Mutating a nanobody against a bacterial CBS domain protein

The nanobody covers a patch of loops and short strands on its target, a bacterial CBS domain-containing protein. This surface mixes acidic side chains, exposed backbone and leucines. Every structure and outcome here is computed, and nothing has been measured.

Target sequence: MPKVRDLMTRRVECIGADETLEVAARRLRDLDVGALPVLAPDGDLAGMLTDRDIVIRGIAEGSDARSERVGAIAARPPVTIDPEATIENAIALMEGRRVRRLPVIQEGRLVGILAQADVARYYATYRVGELIAFISQ

Starting nanobody: QVQLQESGGGLVQAGGSLRLSCAGSGRLSDILLVAWFRQAPGKEREFVSSIYWGTGTTVYRDSVKGRFTIARDNAANAVYLQMNSLKPEDTAVYYCAATDLRTVRKYWGQGTQVTVSS

Backbone model:
């Protein structure tokens, strides 16, 4: 059974809570990613920002992306996971906390992001037989 | 790797001013922000101010807003904290920390003592 570190995305850059949504959007575009970890002004991990958050919680609510801050729409205690955790533990955590992405922290360091899509891709590729057997009960 | 060295601390009378420096060695292009913290004896370390390296955006703890100014000097590879209208309650060891853009690892300086006398 794979571990979080086997499925996670390793190349991640953070965004500051006091940076604008415009800066965040450019970073998402330039990195070709759907989410950025958010750091509080003191440098601690403060949350996650997704491209969907910018659209739904920013633009749709009338925010000006050039002045609205990341922390205004994304600052909340993040749900994190260890890279040695099992994928089953990651699924349970995502479902229980209603999050689709988990920052992966090892010894106080961000080492990756695990997205629900990464987990879904694994099951679709390597667990099809188990899924089919379960459905056929 | 980033190494940080604070300087500029000392003894000053209430109402006086000090300028702290945080000089960095290594590549600061990998740093999201530099922050100043302080720790008074018997108290927890607390955030004072930060500056985002790329954008220059600044943030201040409410109790120092209007009295302290953080600034960066890209040529000197340094961050400064100008502290005006100092009060005895500002007495602490002041630390700078740089936070890595990718890993969120902090690189800490060794600290510099600021003492404000009545």
């Amino acid at each position: 059974m794979p571990k979080v570190r086997d499925l996670m995305t390793r190349r991640v850059e953070c965004i500051g809570a006091d940076e604008t949504l415009e800066v965040a959007a450019r970073r998402l575009r330039d990195l070709d990613v759907g989410a950025l970890p958010v750091l509080a002004p003191d440098g601690d991990l403060a949350g996650m920002l997704t491209d969907r958050d910018i659209v739904i919680r920013g633009i749709a609510e009338g925010s000006d992306a050039r002045s609205e801050r990341v922390g205004a729409i994304a600052a909340r205690p993040p749900v994190t996971i260890d890279p040695e955790a099992t994928i089953e533990n990651a699924i349970a955590l995502m479902e229980g906390r209603r999050v689709r992405r988990l920052p992966v922290i090892q010894e106080g360091r961000l080492v990756g992001i695990l997205a629900q899509a990464d987990v879904a891709r694994y099951y679709a590729t390597y667990r099809v037989g188990e899924l089919i057997a379960f459905i056929s009960q | 790797q980033v190494q940080l060295q604070e300087s500029g601390g000392g003894l000053v009378q209430a109402g006086g001013s000090l300028r702290l420096s945080c000089a960095g060695s290594g590549r600061l292009s990998d740093i999201l922000l530099v922050a100043w913290f302080r720790q008074a004896p018997g108290k927890e370390r607390e955030f004072v101010s930060s500056i985002y390296w790329g954008t220059g955006t600044t943030v201040y703890r409410d109790s120092v807003k209007g009295r302290f100014t953080i600034a960066r000097d890209n040529a000197a590879n340094a961050v400064y904290l100008q502290m005006n209208s100092l009060k005895p309650e500002d007495t602490a060891v002041y630390y700078c920390a740089a936070t890595d853009l990718r890993t969120v690892r902090k690189y800490w300086g060794q600290g510099t003592q600021v003492t404000v006398s009545s």

Numbering is sequential along each chain, not by an antibody scheme. At the start, the binder's CDR3 makes backbone hydrogen bonds to target Cys14 and Leu110, and salt bridges to Glu13 and Asp44. CDR2 lies over target Gly16 to Glu19, while CDR1 and two framework phenylalanines meet the stretch from target Leu39 to Gly43. Each round mutates the binder and compares it with the reference, the best design so far.

Round 1 is I31N, and I'd call it a heavy loser for predicted binding. Ile31 in CDR1 has no steady target contact, yet with asparagine the binder finds no reliable placement. The isoleucine may support the shape of its own loop.

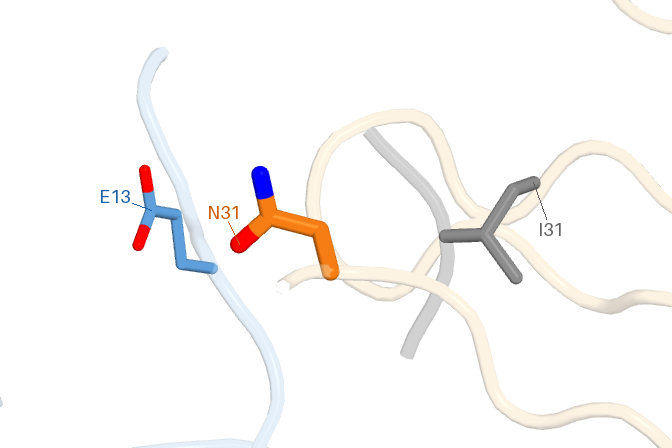
I31N laid onto the earlier pose near target Glu13, with the old side chain gray, the new one orange and target residues blue. Throughout, dashed lines are the polar contacts of just the one model drawn; the text goes by what most predictions agree on, which may be fewer bonds.

Round 2 is L101T. Should the binder carry it, its affinity is expected to rise. In CDR3, Leu101 packs against target Glu13 and Cys14, while threonine gives up that packing and keeps the backbone hydrogen bond to Cys14. Binder Thr55 gains a hydrogen bond to target Glu19, although binder Tyr52 loses one to the Ala17 backbone and binder Arg102 loses its salt bridge to Glu13. A smaller side chain may let the binder settle more comfortably. The L101T design becomes the reference.

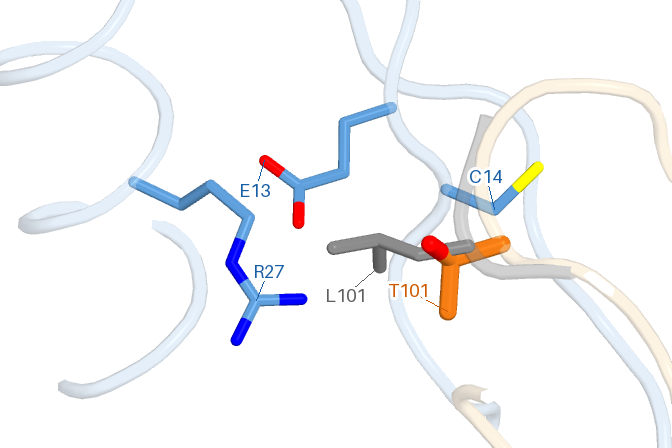
L101T with target Glu13, Cys14 and Arg27.

Round 3 is T55S, whose modelled outcome is a much less stable complex. Both threonine and serine at this CDR2 position hydrogen-bond to target Glu19, so the contacts leave the drop unexplained. Threonine's methyl group may help hold the loop in shape.

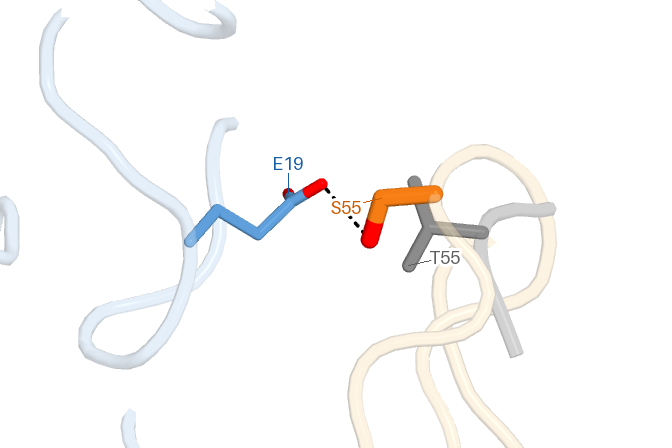
T55S beside target Glu19.

In round 4, K106R appears strongly detrimental to predicted binding. Like Lys106 in CDR3, arginine hydrogen-bonds to the backbone of target Asp42 and forms a salt bridge with Asp44. However, the backbone bond between binder Thr101 and target Cys14 disappears. The bulkier guanidinium group may shift the rest of the loop.

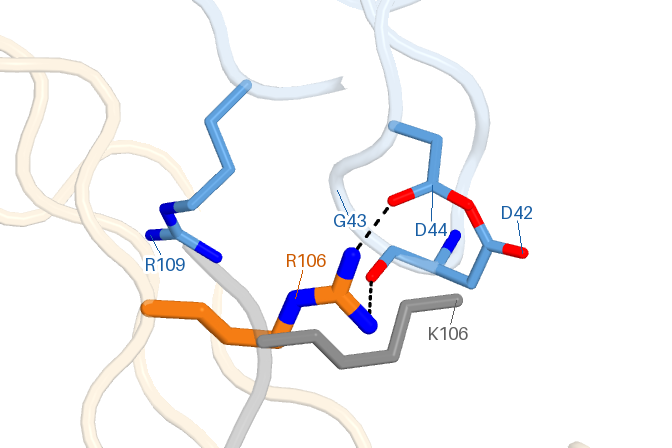
K106R with target Asp42, Gly43, Asp44 and Arg109.

Round 5 is K106S. Once it is made, the computed interaction is badly undermined. No dependable binding arrangement emerges, plausibly because serine has neither the charge nor the reach that lysine brings to target Asp42 and Asp44.

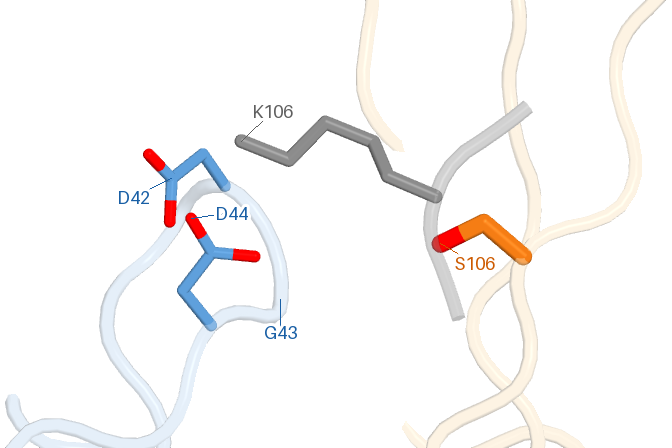
K106S with target Asp42, Gly43 and Asp44.

If I31S is introduced, as in round 6, the predicted verdict is severe impairment. Neither side chain keeps steady contact with the target. A second polar replacement faring poorly suggests that the hydrophobic isoleucine matters within the nanobody itself.

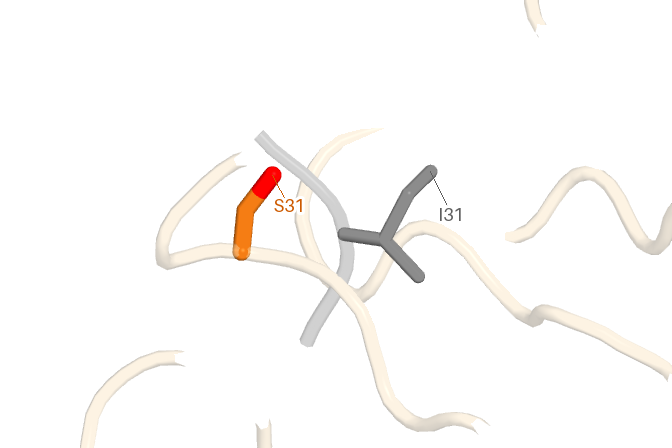
I31S with the old binder laid onto the new pose, and no target residue near enough to draw.

Round 7 is T103L, which I'd call a major loser for modelled binding. Thr103 in CDR3 pairs its backbone with that of target Leu110, whereas the leucine variant has no convincing docked position. Leucine could make the same backbone bond, so its bulk, or the loss of threonine's hydroxyl or beta branch, may be at fault.

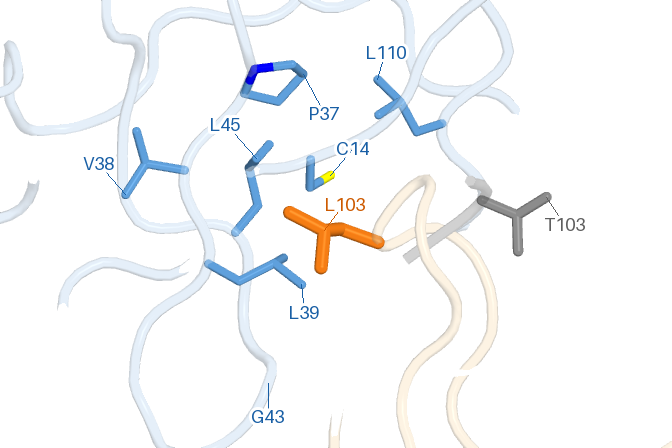
T103L laid onto the earlier pose, with target residues including Leu39, Leu45 and Leu110.

Round 8 is K106P. With it, predicted affinity falls steeply. Lysine's bonds to target Asp42 and Asp44 give way to an uncertain placement. Proline removes the positive charge and constrains the backbone, either of which could unsettle CDR3.

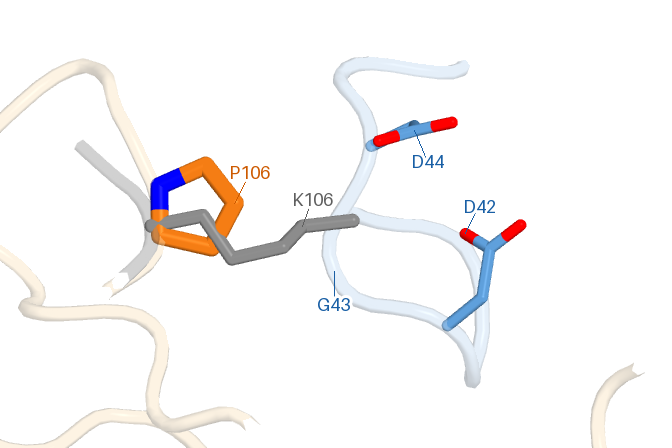
K106P laid onto the earlier pose, with target Asp42, Gly43 and Asp44.

Round 9, Y52R, is computed to destabilize the complex greatly. Tyr52 in CDR2 rests against target Gly16 and Glu19, but with arginine the binder has no well-defined position. A positive charge looks attractive near these acidic residues, yet a flat ring probably suits the exposed glycine better.

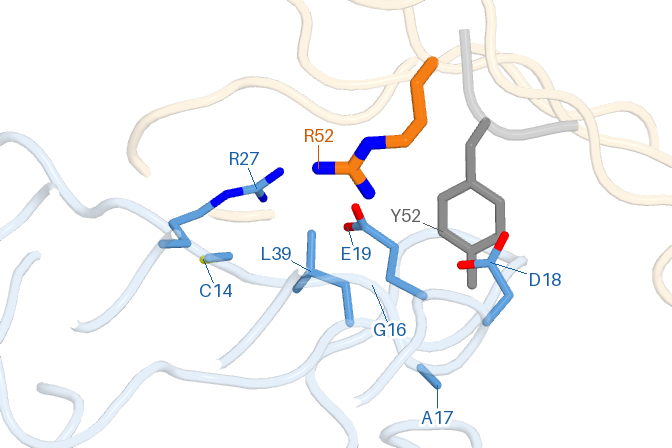
Y52R with nearby target residues, including Gly16, Asp18 and Glu19.

In round 10, L32W appears highly detrimental in the prediction. Leu32 in CDR1 touches target Leu39 in the starting design but has no steady contact in the reference. Tryptophan yields no trustworthy complex, perhaps because its large ring crowds the neighboring loops or the target.

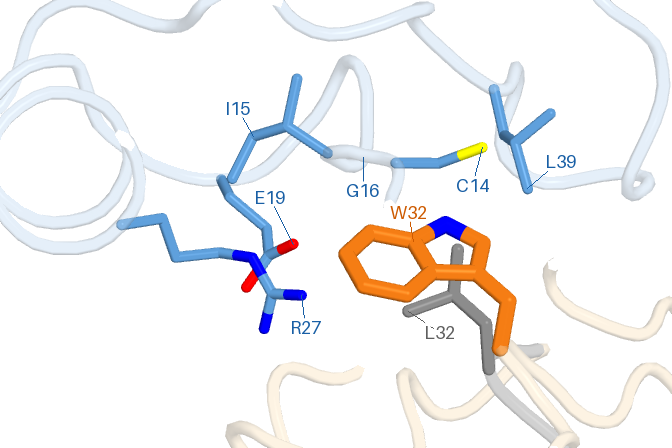
L32W with nearby target residues, including Cys14, Glu19 and Leu39.

Once Y52W is made in round 11, the modelled interaction is sharply weakened. Tyrosine's fit on target Gly16 and Glu19 is replaced by an unresolved arrangement. Together with the arginine result, this suggests that the site needs tyrosine's particular size or hydroxyl, beyond just an aromatic surface.

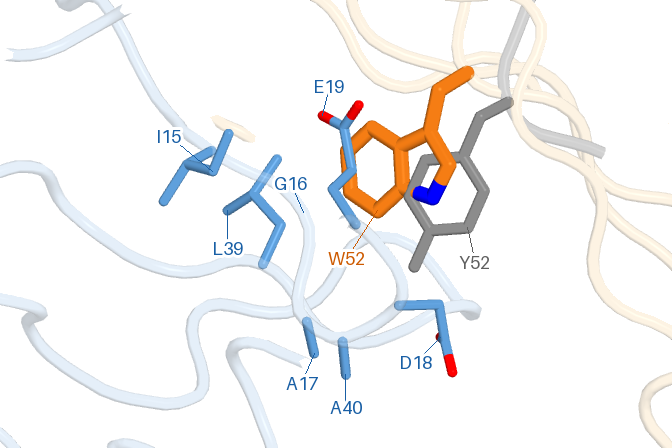
Y52W with target Ile15 through Glu19, Leu39 and Ala40.

Round 12 introduces T55F, and the computed verdict is heavy impairment. Phenylalanine cannot reproduce threonine's hydrogen bond to target Glu19, and the binder finds no clear seat. Since serine also fares badly, the position seems to need both the hydroxyl and the compact branched shape.

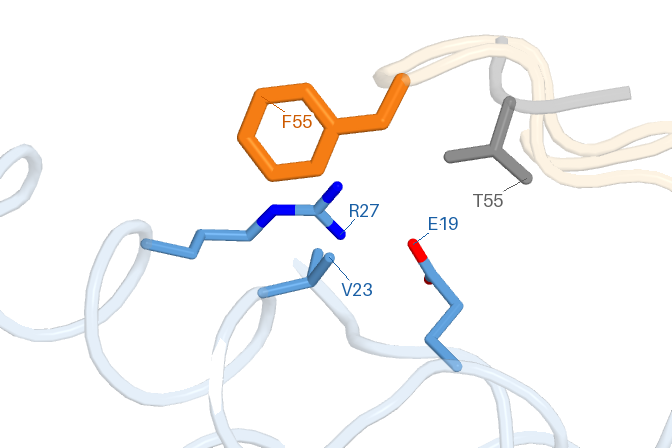
T55F with target Glu19, Val23 and Arg27.

Round 13 is K106T, and I'd call it a big loser for predicted binding. Threonine is too short and uncharged to replace lysine's salt bridge to target Asp44, and no reliable placement results. Taken with arginine, serine and proline, this points to a need for lysine's charge, reach and slim shape together.

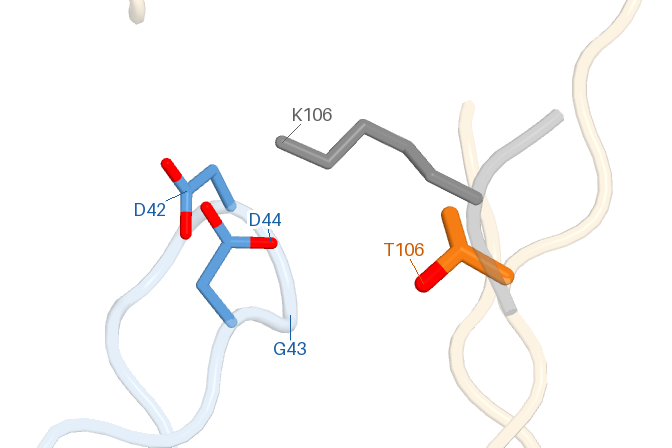
K106T with target Asp42, Gly43 and Asp44.

Round 14 is V104I. Should the binder carry it, its predicted affinity will rise. Val104 in CDR3 packs against target Leu39 and Leu110, and isoleucine keeps both while also reaching Arg109. The extra carbon probably fills this hydrophobic site more fully while preserving the beta branch. The design with L101T+V104I becomes the reference.

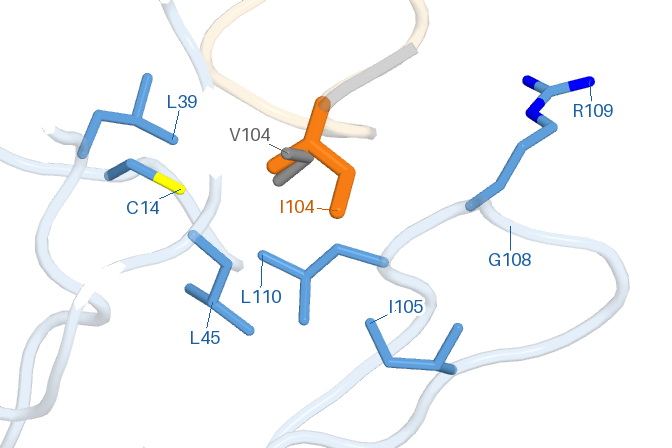
V104I with nearby target residues, including Leu39, Arg109 and Leu110.

Round 15 tries I31N on this reference, and it is predicted to destabilize the complex. Isoleucine and asparagine both merely graze target Glu13, so contacts again offer little explanation. The loss is plain but smaller than in round 1, perhaps because the intervening mutations make the interface more forgiving.

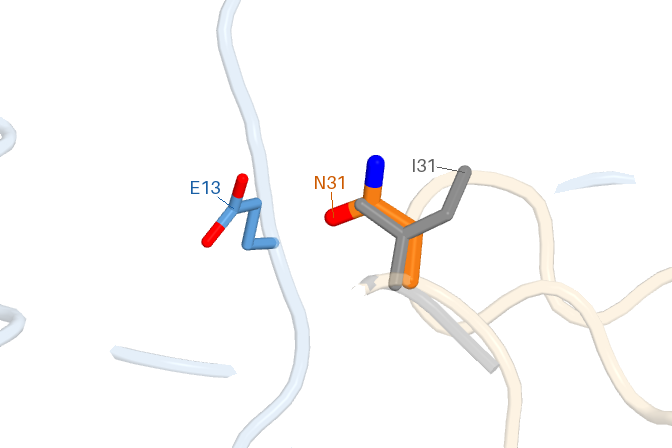
I31N beside target Glu13.

In round 16, T101V appears inconsequential for computed binding. Valine keeps the backbone bond to target Cys14 but loses the packing on Leu39 that Thr101 makes in this reference. Binder Leu32 and Leu33 pick up packing on target Leu39 and Gly43 respectively, and Tyr52 regains its bond to the Ala17 backbone. Meanwhile binder Thr55 lets go of target Glu19, and Thr57 of Asp18. These shifts seem to cancel, suggesting that a small branched shape matters more here than the hydroxyl. The reference keeps threonine.

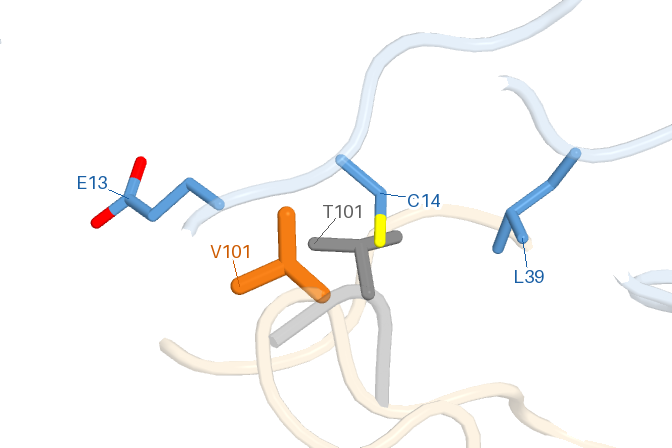
T101V with target Glu13, Cys14 and Leu39.

Once T99V is made in round 17, the predicted interaction is seriously undermined. Thr99 in CDR3 packs against target Gly43, whereas valine only brushes Gly43 and Leu39. Binder Leu32 gains contact with target Leu39 and Tyr52 with Asp18, but Thr55 loses its packing on Glu19, and Thr57 loses its packing on Asp18 and hydrogen bond to Glu19. As the two side chains are similar in size, the hydroxyl probably helps position the loop.

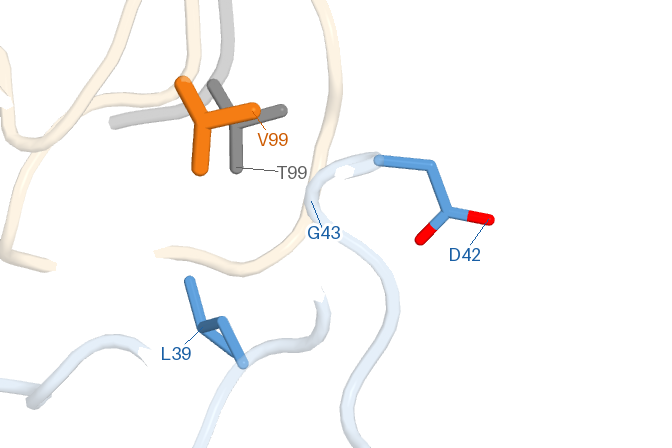
T99V with target Leu39, Asp42 and Gly43.

The best design overall is L101T+V104I. Its predicted binding is far better than that of the start, and its interface is modelled with confidence.

Final nanobody: QVQLQESGGGLVQAGGSLRLSCAGSGRLSDILLVAWFRQAPGKEREFVSSIYWGTGTTVYRDSVKGRFTIARDNAANAVYLQMNSLKPEDTAVYYCAATDTRTIRKYWGQGTQVTVSS

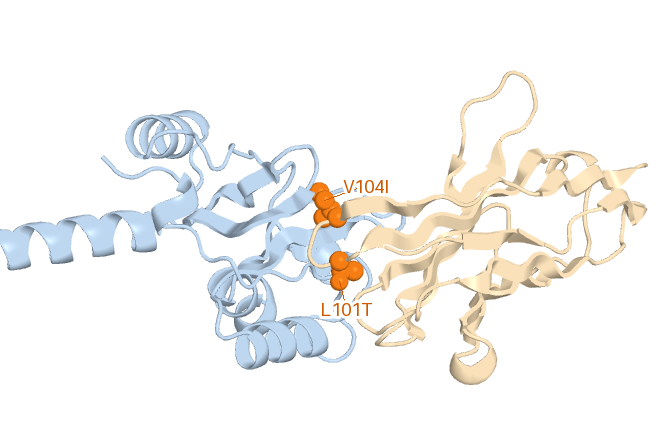
The whole final complex, with the target pale blue, the binder pale orange and the side chains changed from the start as orange spheres.

The predictions favor a CDR3 that pairs its backbone with target Cys14 and Leu110 through binder positions 101 and 103. Position 101 suits a small branched residue, threonine or valine, and positions 99 and 103 favor threonine over the hydrophobic replacements tried. Isoleucine at 104 fits against target Leu39, Arg109 and Leu110, and lysine at 106 serves the Asp42 backbone and Asp44 best.

In CDR2, they favor Tyr52 over target Gly16 and Glu19, with Thr55 and Thr57 hydrogen-bonding to Glu19. Binder Leu33, Phe37, Phe47, Ser50 and Val59 complete the interface around target Pro41 and Asp42, though they are untested here, as is Arg105, which sits near the like charge of target Arg109. The predictions argue against added bulk at 32, 52, 55 and 103, and against polar residues at 31 despite its slight contact with the target. Even swaps that keep a side chain's own bonds, such as T55S and K106R, carry a large predicted cost.